# Mutations in a nanobody designed against a bacterial cysteine methyltransferase

Target, a bacterial cysteine methyltransferase: MISDLKGLHEKIYETVKQIPFGKVASYGQIANIVGCTPRMVGFALASLKNNKVPWHRVINSKGTISLKEFEAMETQRLFLEREGVEFNKNGKVDFKKFGWNGDS

Starting nanobody (both chains are numbered sequentially): QWQLVESGGGLVQAGGSLRLSCTASGRLFGTLMRGWYRQTAGNEREWVAFINIGGSLRYADSVKGRFTISRDNAKNTVYLQMNSLKPEDTAVYYCARITLGSEPFSVDRYWGQGTPVTVSS

Computed backbone of the complex, before any changes:
């Protein structure tokens, strides 16, 4: 028997996999698609054991990286920058340019 | 095999300058970032300045405007130019290489032996 939490995580991962190369989505956007809370999305991504889900494409609704450890934050930034995503000097991504609209 | 070799540390008066160098021998496969940490007595190592493989530069707030990181890829060398030095900059400076870890949100860190810097008032 699979718990509701396991099924929820799988739905979150499947949705995150749909974010295109060079695009980002907010935790809230993923949560709306799946029918859960942004905190549940964050928890699911933190529970990943491999790099097959493009977790780096999920950022907060302010357009910034939520990770607080310098090395982890810079790793996510590097992955996004190598996909062509731009950060301004305040560490923010412009959702008009790089946001995933959820249906493409 | 490869390794990191730091040089350029020493004693300098406050307001002075020092240039640290870090040369890697061998190839640096999997490197995401290279740069510098420092460690003062009784404290954990703290990051100072890093350059990622895409060329983006990051500095700790305490050193912004005074320190400049640069690289020479042909020599496999990273430099830290330290200007306007303060006694608070006294630390052992470690050249570092950061690679992606095996799990999401994880990194592996590799260190040189460290080069001491003392800034006298």
């Amino acid at each position: 028997m699979i718990s509701d939490l396991k099924g929820l995580h799988e739905k979150i991962y499947e949705t995150v996999k749909q974010i295109p190369f060079g695009k980002v989505a907010s935790y809230g956007q993923i949560a709306n698609i799946v029918g859960c809370t942004p905190r549940m999305v964050g928890f699911a991504l933190a529970s990943l054991k491999n790099n097959k889900v493009p977790w780096h494409r999920v950022i907060n609704s302010k357009g910034t990286i939520s990770l607080k450890e310098f090395e982890a934050m810079e790793t996510q930034r590097l992955f996004l920058e190598r996909e062509g995503v731009e950060f301004n000097k305040n560490g923010k991504v412009d959702f008009k340019k790089f946001g995933w609209n959820g249906d493409s | 095999q490869w390794q990191l070799v730091e040089s350029g540390g020493g004693l300098v008066q406050a307001g002075g300058s020092l240039r640290l160098s870090c040369t890697a021998s061998g190839r640096l496969f999997g490197t995401l970032m290279r740069g510098w940490y420092r460690q003062t007595a009784g404290n954990e190592r703290e990051w100072v300045a890093f350059i990622n493989i895409g060329g983006s530069l990051r500095y700790a707030d305490s050193v912004k405007g005074r320190f400049t990181i640069s690289r020479d890829n042909a020599k496999n060398t990273v430099y830290l130019q330290m200007n306007s030095l303060k006694p608070e900059d006294t630390a052992v400076y470690y050249c570092a290489r950061i690679t992606l870890g095996s799990e999401p949100f994880s990194v592996d860190r590799y260190w040189g032996q460290g080069t001491p810097v003392t800034v006298s008032s």

All structures and effects described here come from computation, and none has been measured.

## Trial 1: F105R

Binder F105, in CDR3, rests against target L45, A46, W55 and L67. Replacing it with arginine is predicted to improve binding greatly, and this variant becomes the parent, the design on which further mutations are made.

R105 keeps the contacts with target L45, A46 and W55 and adds a hydrogen bond to the L45 backbone. Its aliphatic stem probably supplies part of the ring's packing while its polar tip anchors the loop. This appears to outweigh the lost contact with L67 and the separation of binder P104 from W55.

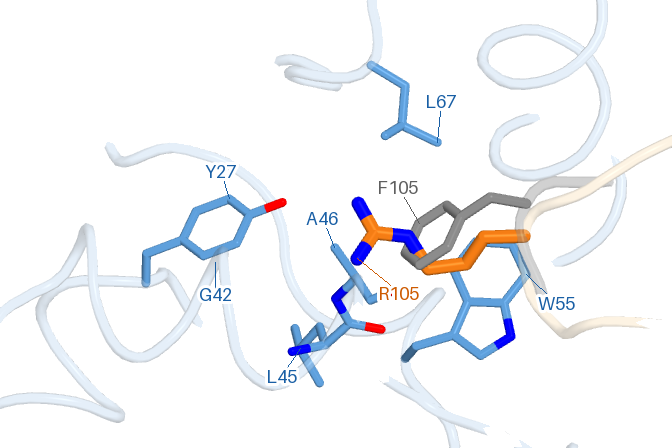
F105R, with the old side chain in gray, the new one in orange and target residues including L45, A46, W55 and L67 in blue. These views use one predicted model apiece and draw its polar contacts as dashes; the text follows the consensus of the predictions, so the two can differ.

## Trial 2: E103T and R105F

In CDR3, binder E103 forms a salt bridge with target K49, and R105 bonds to the backbone of target L45. Together, E103T and R105F are predicted to impair binding, so the parent is retained.

T103 only grazes the target, while F105 recovers its original packing without the hydrogen bond. Given trial 1, the reversion is the likely cause.

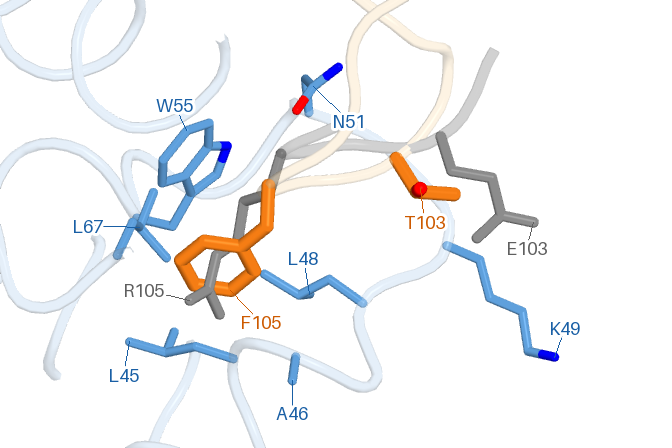
R105F and E103T beside target L45, A46, K49, W55 and L67.

## Trial 3: P104W and R109K

Binder P104 lies along the target loop from L48 to N51, and R109, also in CDR3, pairs with target E69 and E71. With tryptophan and lysine in their places, predicted binding is reduced, and neither is kept.

W104 adds hydrogen bonds to the backbone of target K49 and N50, and K109 preserves the salt bridges, so the contacts do not explain the decline. Losing proline's rigidity is one possible cost.

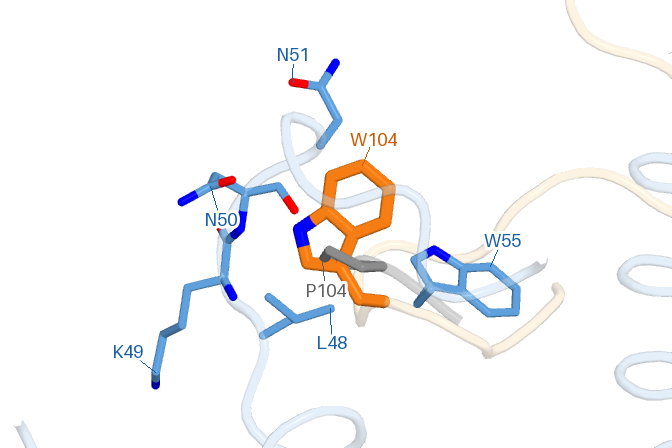
P104W with target L48, K49, N50, N51 and W55.

## Trial 4: L32A and P104W

Binder L32, in CDR1, touches T75 and L78 on a target helix, while P104 meets the target's L48–N51 loop. Combining L32A with P104W is predicted to be very harmful, and the pair is discarded.

The variant cannot be placed reliably on the target. Alanine may be too short to cover the helix, but the tryptophan could also contribute.

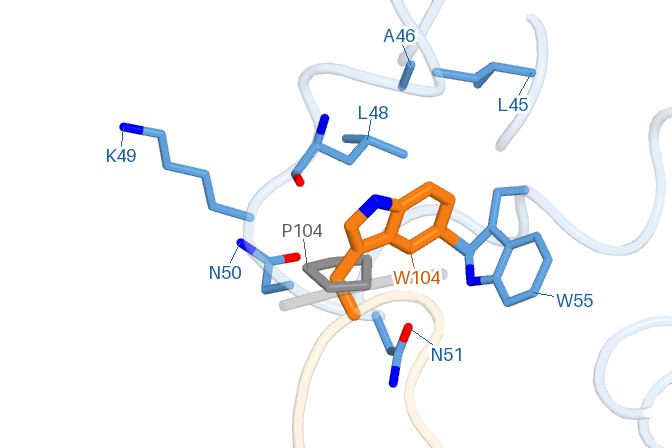
P104W near target L45, A46, L48 to N51 and W55.

## Trial 5: E103A

E103A removes the binder carboxylate that pairs with target K49. Predicted binding is essentially unchanged, and the parent keeps E103.

A103 makes no persistent contact with the target. The salt bridge therefore seems dispensable, as is common for ion pairs that must compete with water.

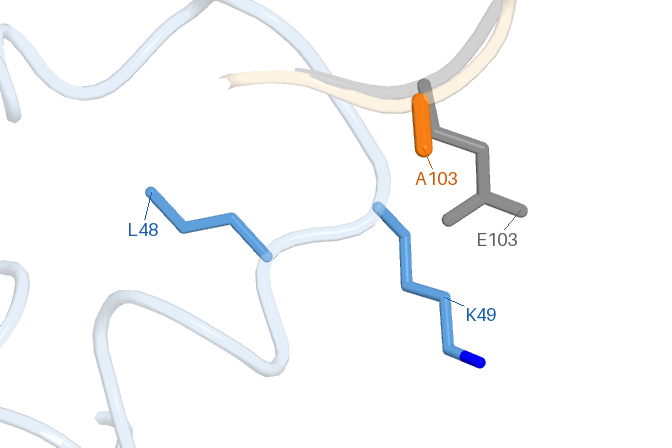
E103A opposite target L48 and K49.

## Trial 6: E103Y and R105I

Tyrosine replaces binder E103, the partner of target K49, and isoleucine replaces R105, which contacts target L45, A46 and W55. The pair is predicted to impair binding and is not adopted.

Y103 leans on K49, and I105 makes nonpolar contacts with target L45, W55 and L67. Isoleucine's side chain cannot donate a hydrogen bond, a plausible cause of the decline, although the tyrosine is not tested separately.

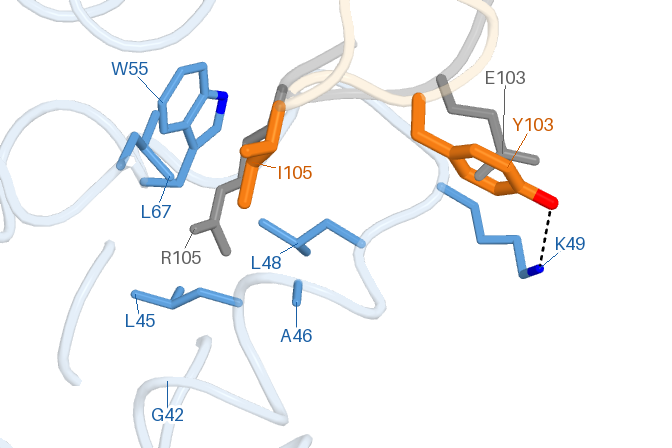
R105I and E103Y among target L45, K49, W55 and L67.

## Trial 7: F50V and G54L

Both binder positions lie in CDR2, where F50 contacts target F70 and G54 just brushes target L78. Predicted binding is improved by F50V with G54L, and both enter the parent.

L54 extends across target L78, E81 and R82. The smaller V50 still reaches F70, although binder R58 no longer does, and binder framework residue Y37 gains packing against target E71. Leucine probably helps by covering helix surface that glycine leaves open, but the individual contributions are unresolved.

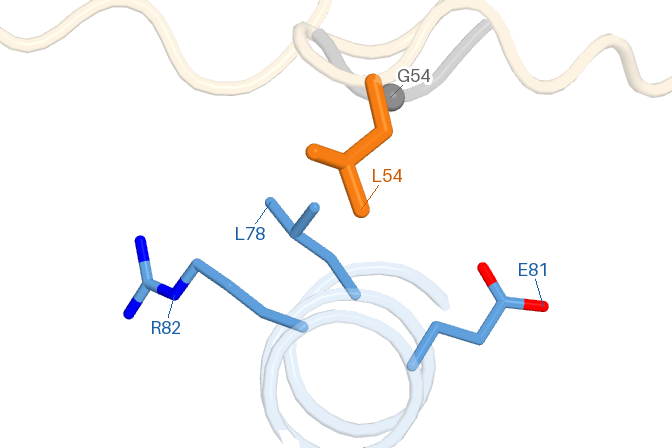
G54L facing target L78, E81 and R82.

## Trial 8: L54D and R105F

Binder L54, which spans target L78, E81 and R82, becomes aspartate, and R105, bonded to target L45, returns to phenylalanine. Predicted binding is sharply reduced, and the parent stands.

No dependable model of the complex emerges. Aspartate would trade nonpolar packing for a negative charge near target E81, which may compound the loss of the arginine.

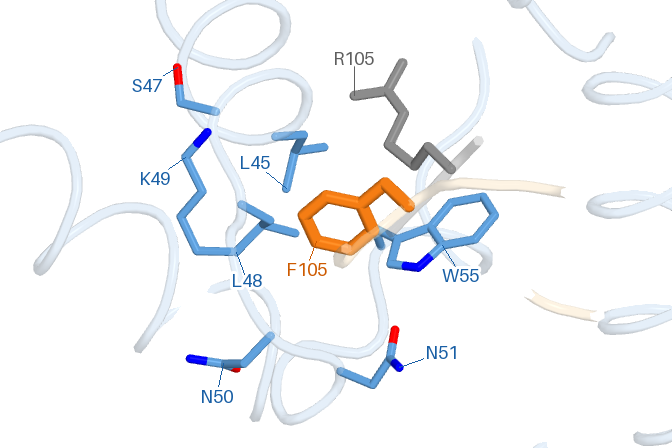
R105F, with the variant overlaid on the parent's pose, near target L45, S47 to N51 and W55.

## Trial 9: R105G

R105G removes the binder side chain that lies against target L45, A46 and W55. The mutation is predicted to impair binding severely and is rejected.

G105 has only glancing contact with target W55 and A72. Both the packing and the hydrogen bond disappear, which likely explains the large effect, and glycine may also loosen CDR3.

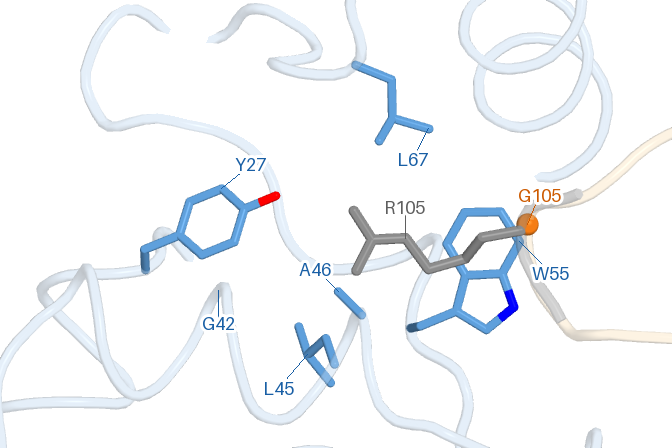
R105G with target Y27, G42, L45, A46, W55 and L67.

## Trial 10: L100I and R105Y

Binder L100, in CDR3, sits against target F79, and R105 occupies the site between target L45 and W55. Introducing isoleucine and tyrosine, respectively, is predicted to be strongly harmful, so neither is retained.

I100 scarcely reaches F79, perhaps because it branches closer to the backbone. Y105 packs much as phenylalanine does and, despite its hydroxyl, makes no hydrogen bond to L45. Either loss, or both, could account for the result.

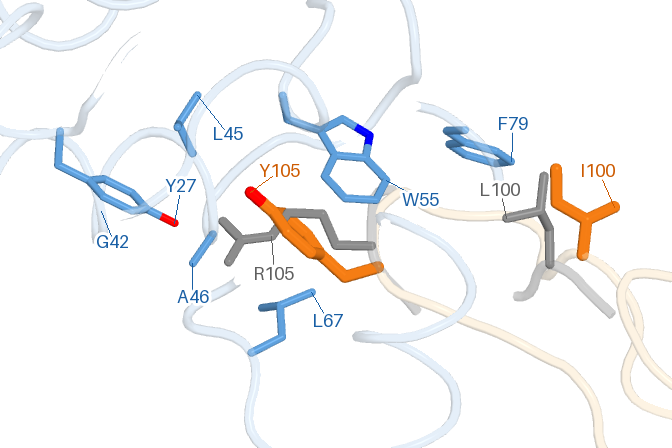
R105Y and L100I alongside target L45, A46, W55, L67 and F79.

## Trial 11: R105S

Serine, a small hydrogen-bond donor, replaces binder R105 at its contact with target L45, A46 and W55. Predicted binding is greatly reduced, and arginine stays.

S105 touches only W55, and a regained contact between binder P104 and that tryptophan does not compensate. Polarity alone appears insufficient without the length to reach the L45 backbone.

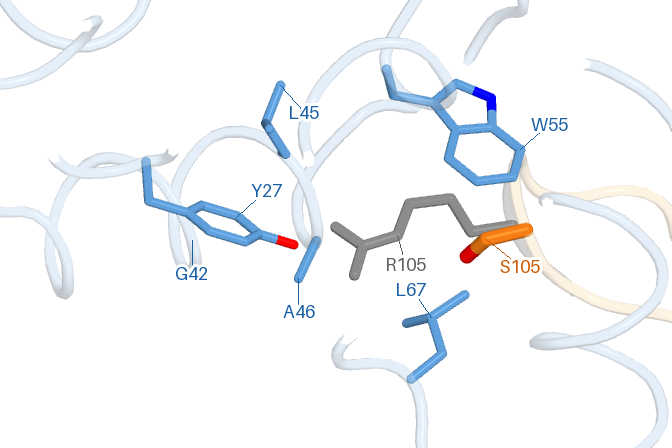
R105S near target L45, A46, W55 and L67.

## Trial 12: E103Y and R105I

The mutations of trial 6 recur in the parent carrying V50 and L54. Here binder E103 only skims target L48 and K49, while R105 retains its bond to target L45. The pair is again predicted to impair binding and is set aside.

Y103 contacts K49, and I105 meets target W55 and L67 but not L45. Binder R58 and P104 gain packing, apparently too little to offset the missing arginine.

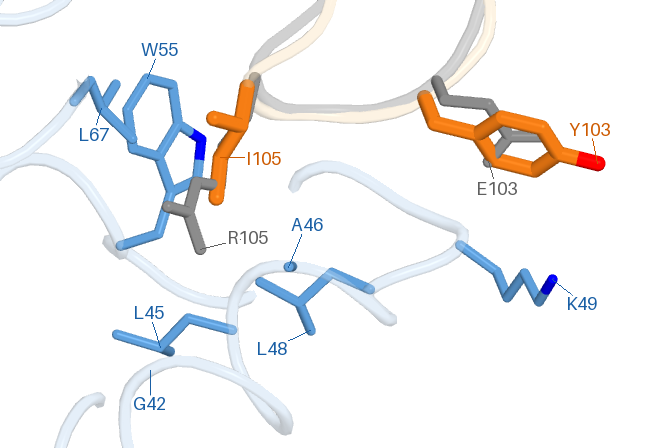
R105I and E103Y with target L45, L48, K49, W55 and L67.

## Trial 13: P104L

Binder P104 contacts target L48, K49 and N50 in the current parent. Changing it to leucine is predicted to be harmful, so proline remains.

L104 gives up K49 but gains target N51 and W55, and binder S56 picks up a hydrogen bond to target E81. These contacts offer no clear explanation. Proline may hold CDR3 in a useful shape, which would also fit both trials containing P104W.

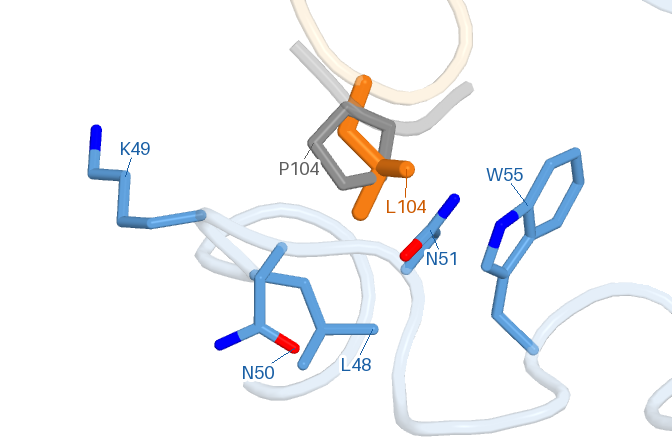
P104L beside target L48 to N51 and W55.

## Trial 14: I98N and R105M

Binder I98, in CDR3, rests on target E71, and R105 engages target L45, A46 and W55. With I98N and R105M, predicted binding is greatly reduced, and the variant is dropped.

Its position on the target is too uncertain to assign contacts. Methionine is long but lacks arginine's hydrogen-bond donors, and asparagine removes nonpolar bulk, so both changes may contribute.

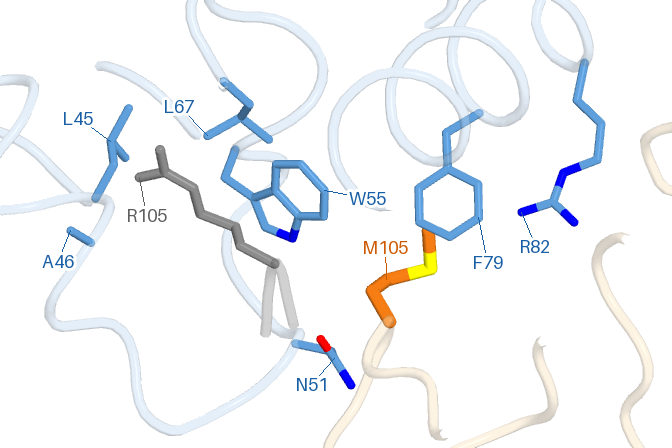
R105M, with the variant superimposed on the parent's pose, among target L45, A46, W55, L67 and F79.

## Trial 15: F29S and S56R

Binder F29, in CDR1, has no lasting target contact, and S56, in CDR2, lightly touches target E81. F29S and S56R together are predicted to improve binding, and both are carried forward.

S29 remains out of contact. R56 forms a salt bridge with target E74 and lies against target R77 despite their like charges. Binder M33 also gains contact with target E71, and binder R58 with target F70. The new salt bridge is a plausible source of the gain, although an indirect effect of S29 cannot be excluded.

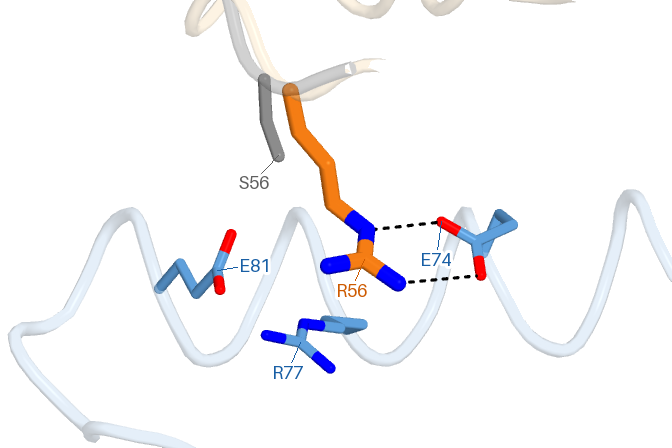
S56R opposite target E74, R77 and E81.

## Trial 16: L100M and V107H

In CDR3, binder L100 touches target F79, and V107 touches target E71. Substituting methionine and histidine, respectively, is predicted to be harmless but brings no clear gain, so the parent is kept.

M100 preserves the F79 contact, and H107 hydrogen-bonds to target T75 and the E71 backbone. Those gains may be offset elsewhere, since binder Y37 loses its packing against E71, as does binder R105 against target L45.

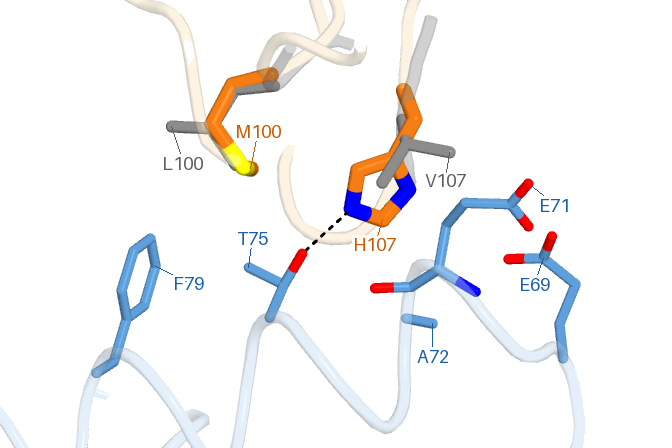
V107H and L100M with target E69, E71, A72, T75 and F79.

## Trial 17: E103Q

Binder E103, paired with target K49 in this parent, is changed to its neutral counterpart, glutamine. Predicted binding stays about the same, and the mutation is not adopted.

Q103 makes only marginal contact with target L48 and K49. As with alanine, the result suggests that this salt bridge contributes little.

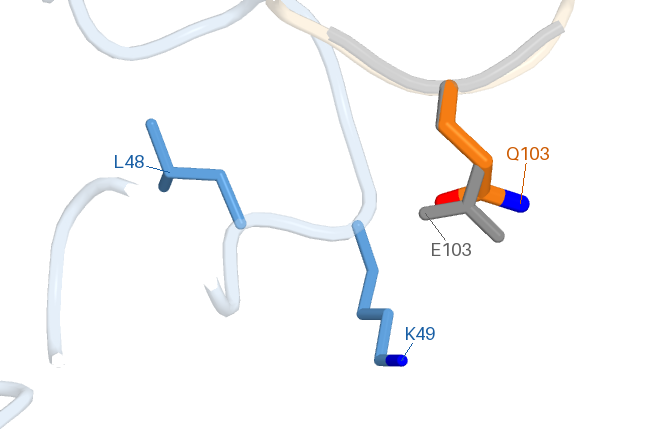
E103Q next to target L48 and K49.

## Trial 18: N52Q and R109Q

Binder N52, in CDR2, grazes target L78, while R109 forms salt bridges with target E69 and E71. Glutamine at both positions is predicted to impair binding severely, leaving the parent in place.

The modelling yields no trustworthy arrangement of the complex. Losing the positive charge beside these glutamates is a likely cause, though the longer side chain at binder position 52 might also disturb CDR2.

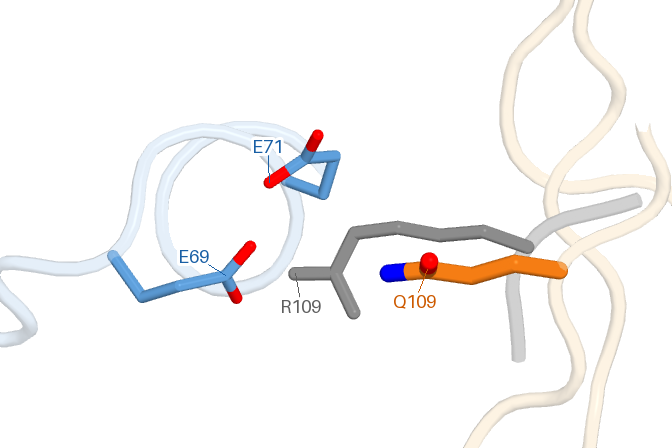
R109Q, with the variant placed in the parent's pose, near target E69 and E71.

## Final design: F29S, F50V, G54L, S56R and F105R

The best design is the variant from trial 15. Its predicted binding is greatly improved over the starting nanobody, and its interface is modelled with confidence.

Final sequence: QWQLVESGGGLVQAGGSLRLSCTASGRLSGTLMRGWYRQTAGNEREWVAVINILGRLRYADSVKGRFTISRDNAKNTVYLQMNSLKPEDTAVYYCARITLGSEPRSVDRYWGQGTPVTVSS

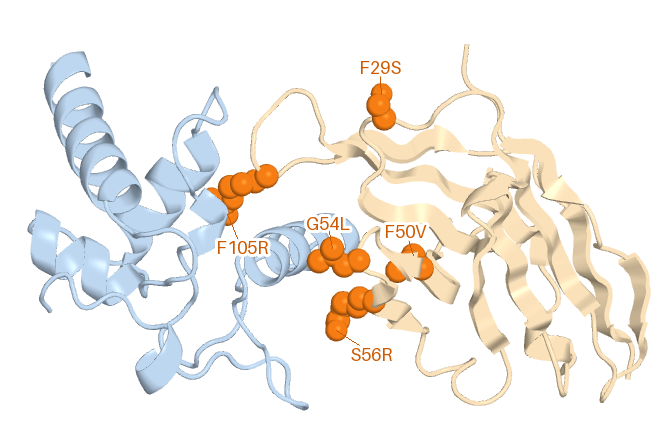
The final complex, with the target in pale blue, the binder in pale orange and side chains that differ from the start as orange spheres.

## What the predictions favor against this target

The clearest preference is for arginine at binder position 105, where it both packs against target L45, A46 and W55 and hydrogen-bonds to the L45 backbone. Proline is favored at neighboring position 104, whereas position 103 tolerates alanine or glutamine.

Along the target stretch from E69 to R82, the favored design places positive charges beside glutamates: binder R56 and R58 at E74, and R109 at E69 and E71. Hydrophobic side chains cover the nonpolar patches, with binder W47 and V50 on target F70, binder L32, I53 and L54 on target L78, and binder L100 on target F79. Binder M33, Y37, I98 and V107 surround target E71. These preferences are less certain, because they rest on paired mutations or on contacts alone.

The predictions argue against small, aromatic or purely nonpolar residues at binder position 105 and bulky replacements for P104. More tentatively, they disfavor shortening L32, placing an acid at position 54 and neutralizing R109.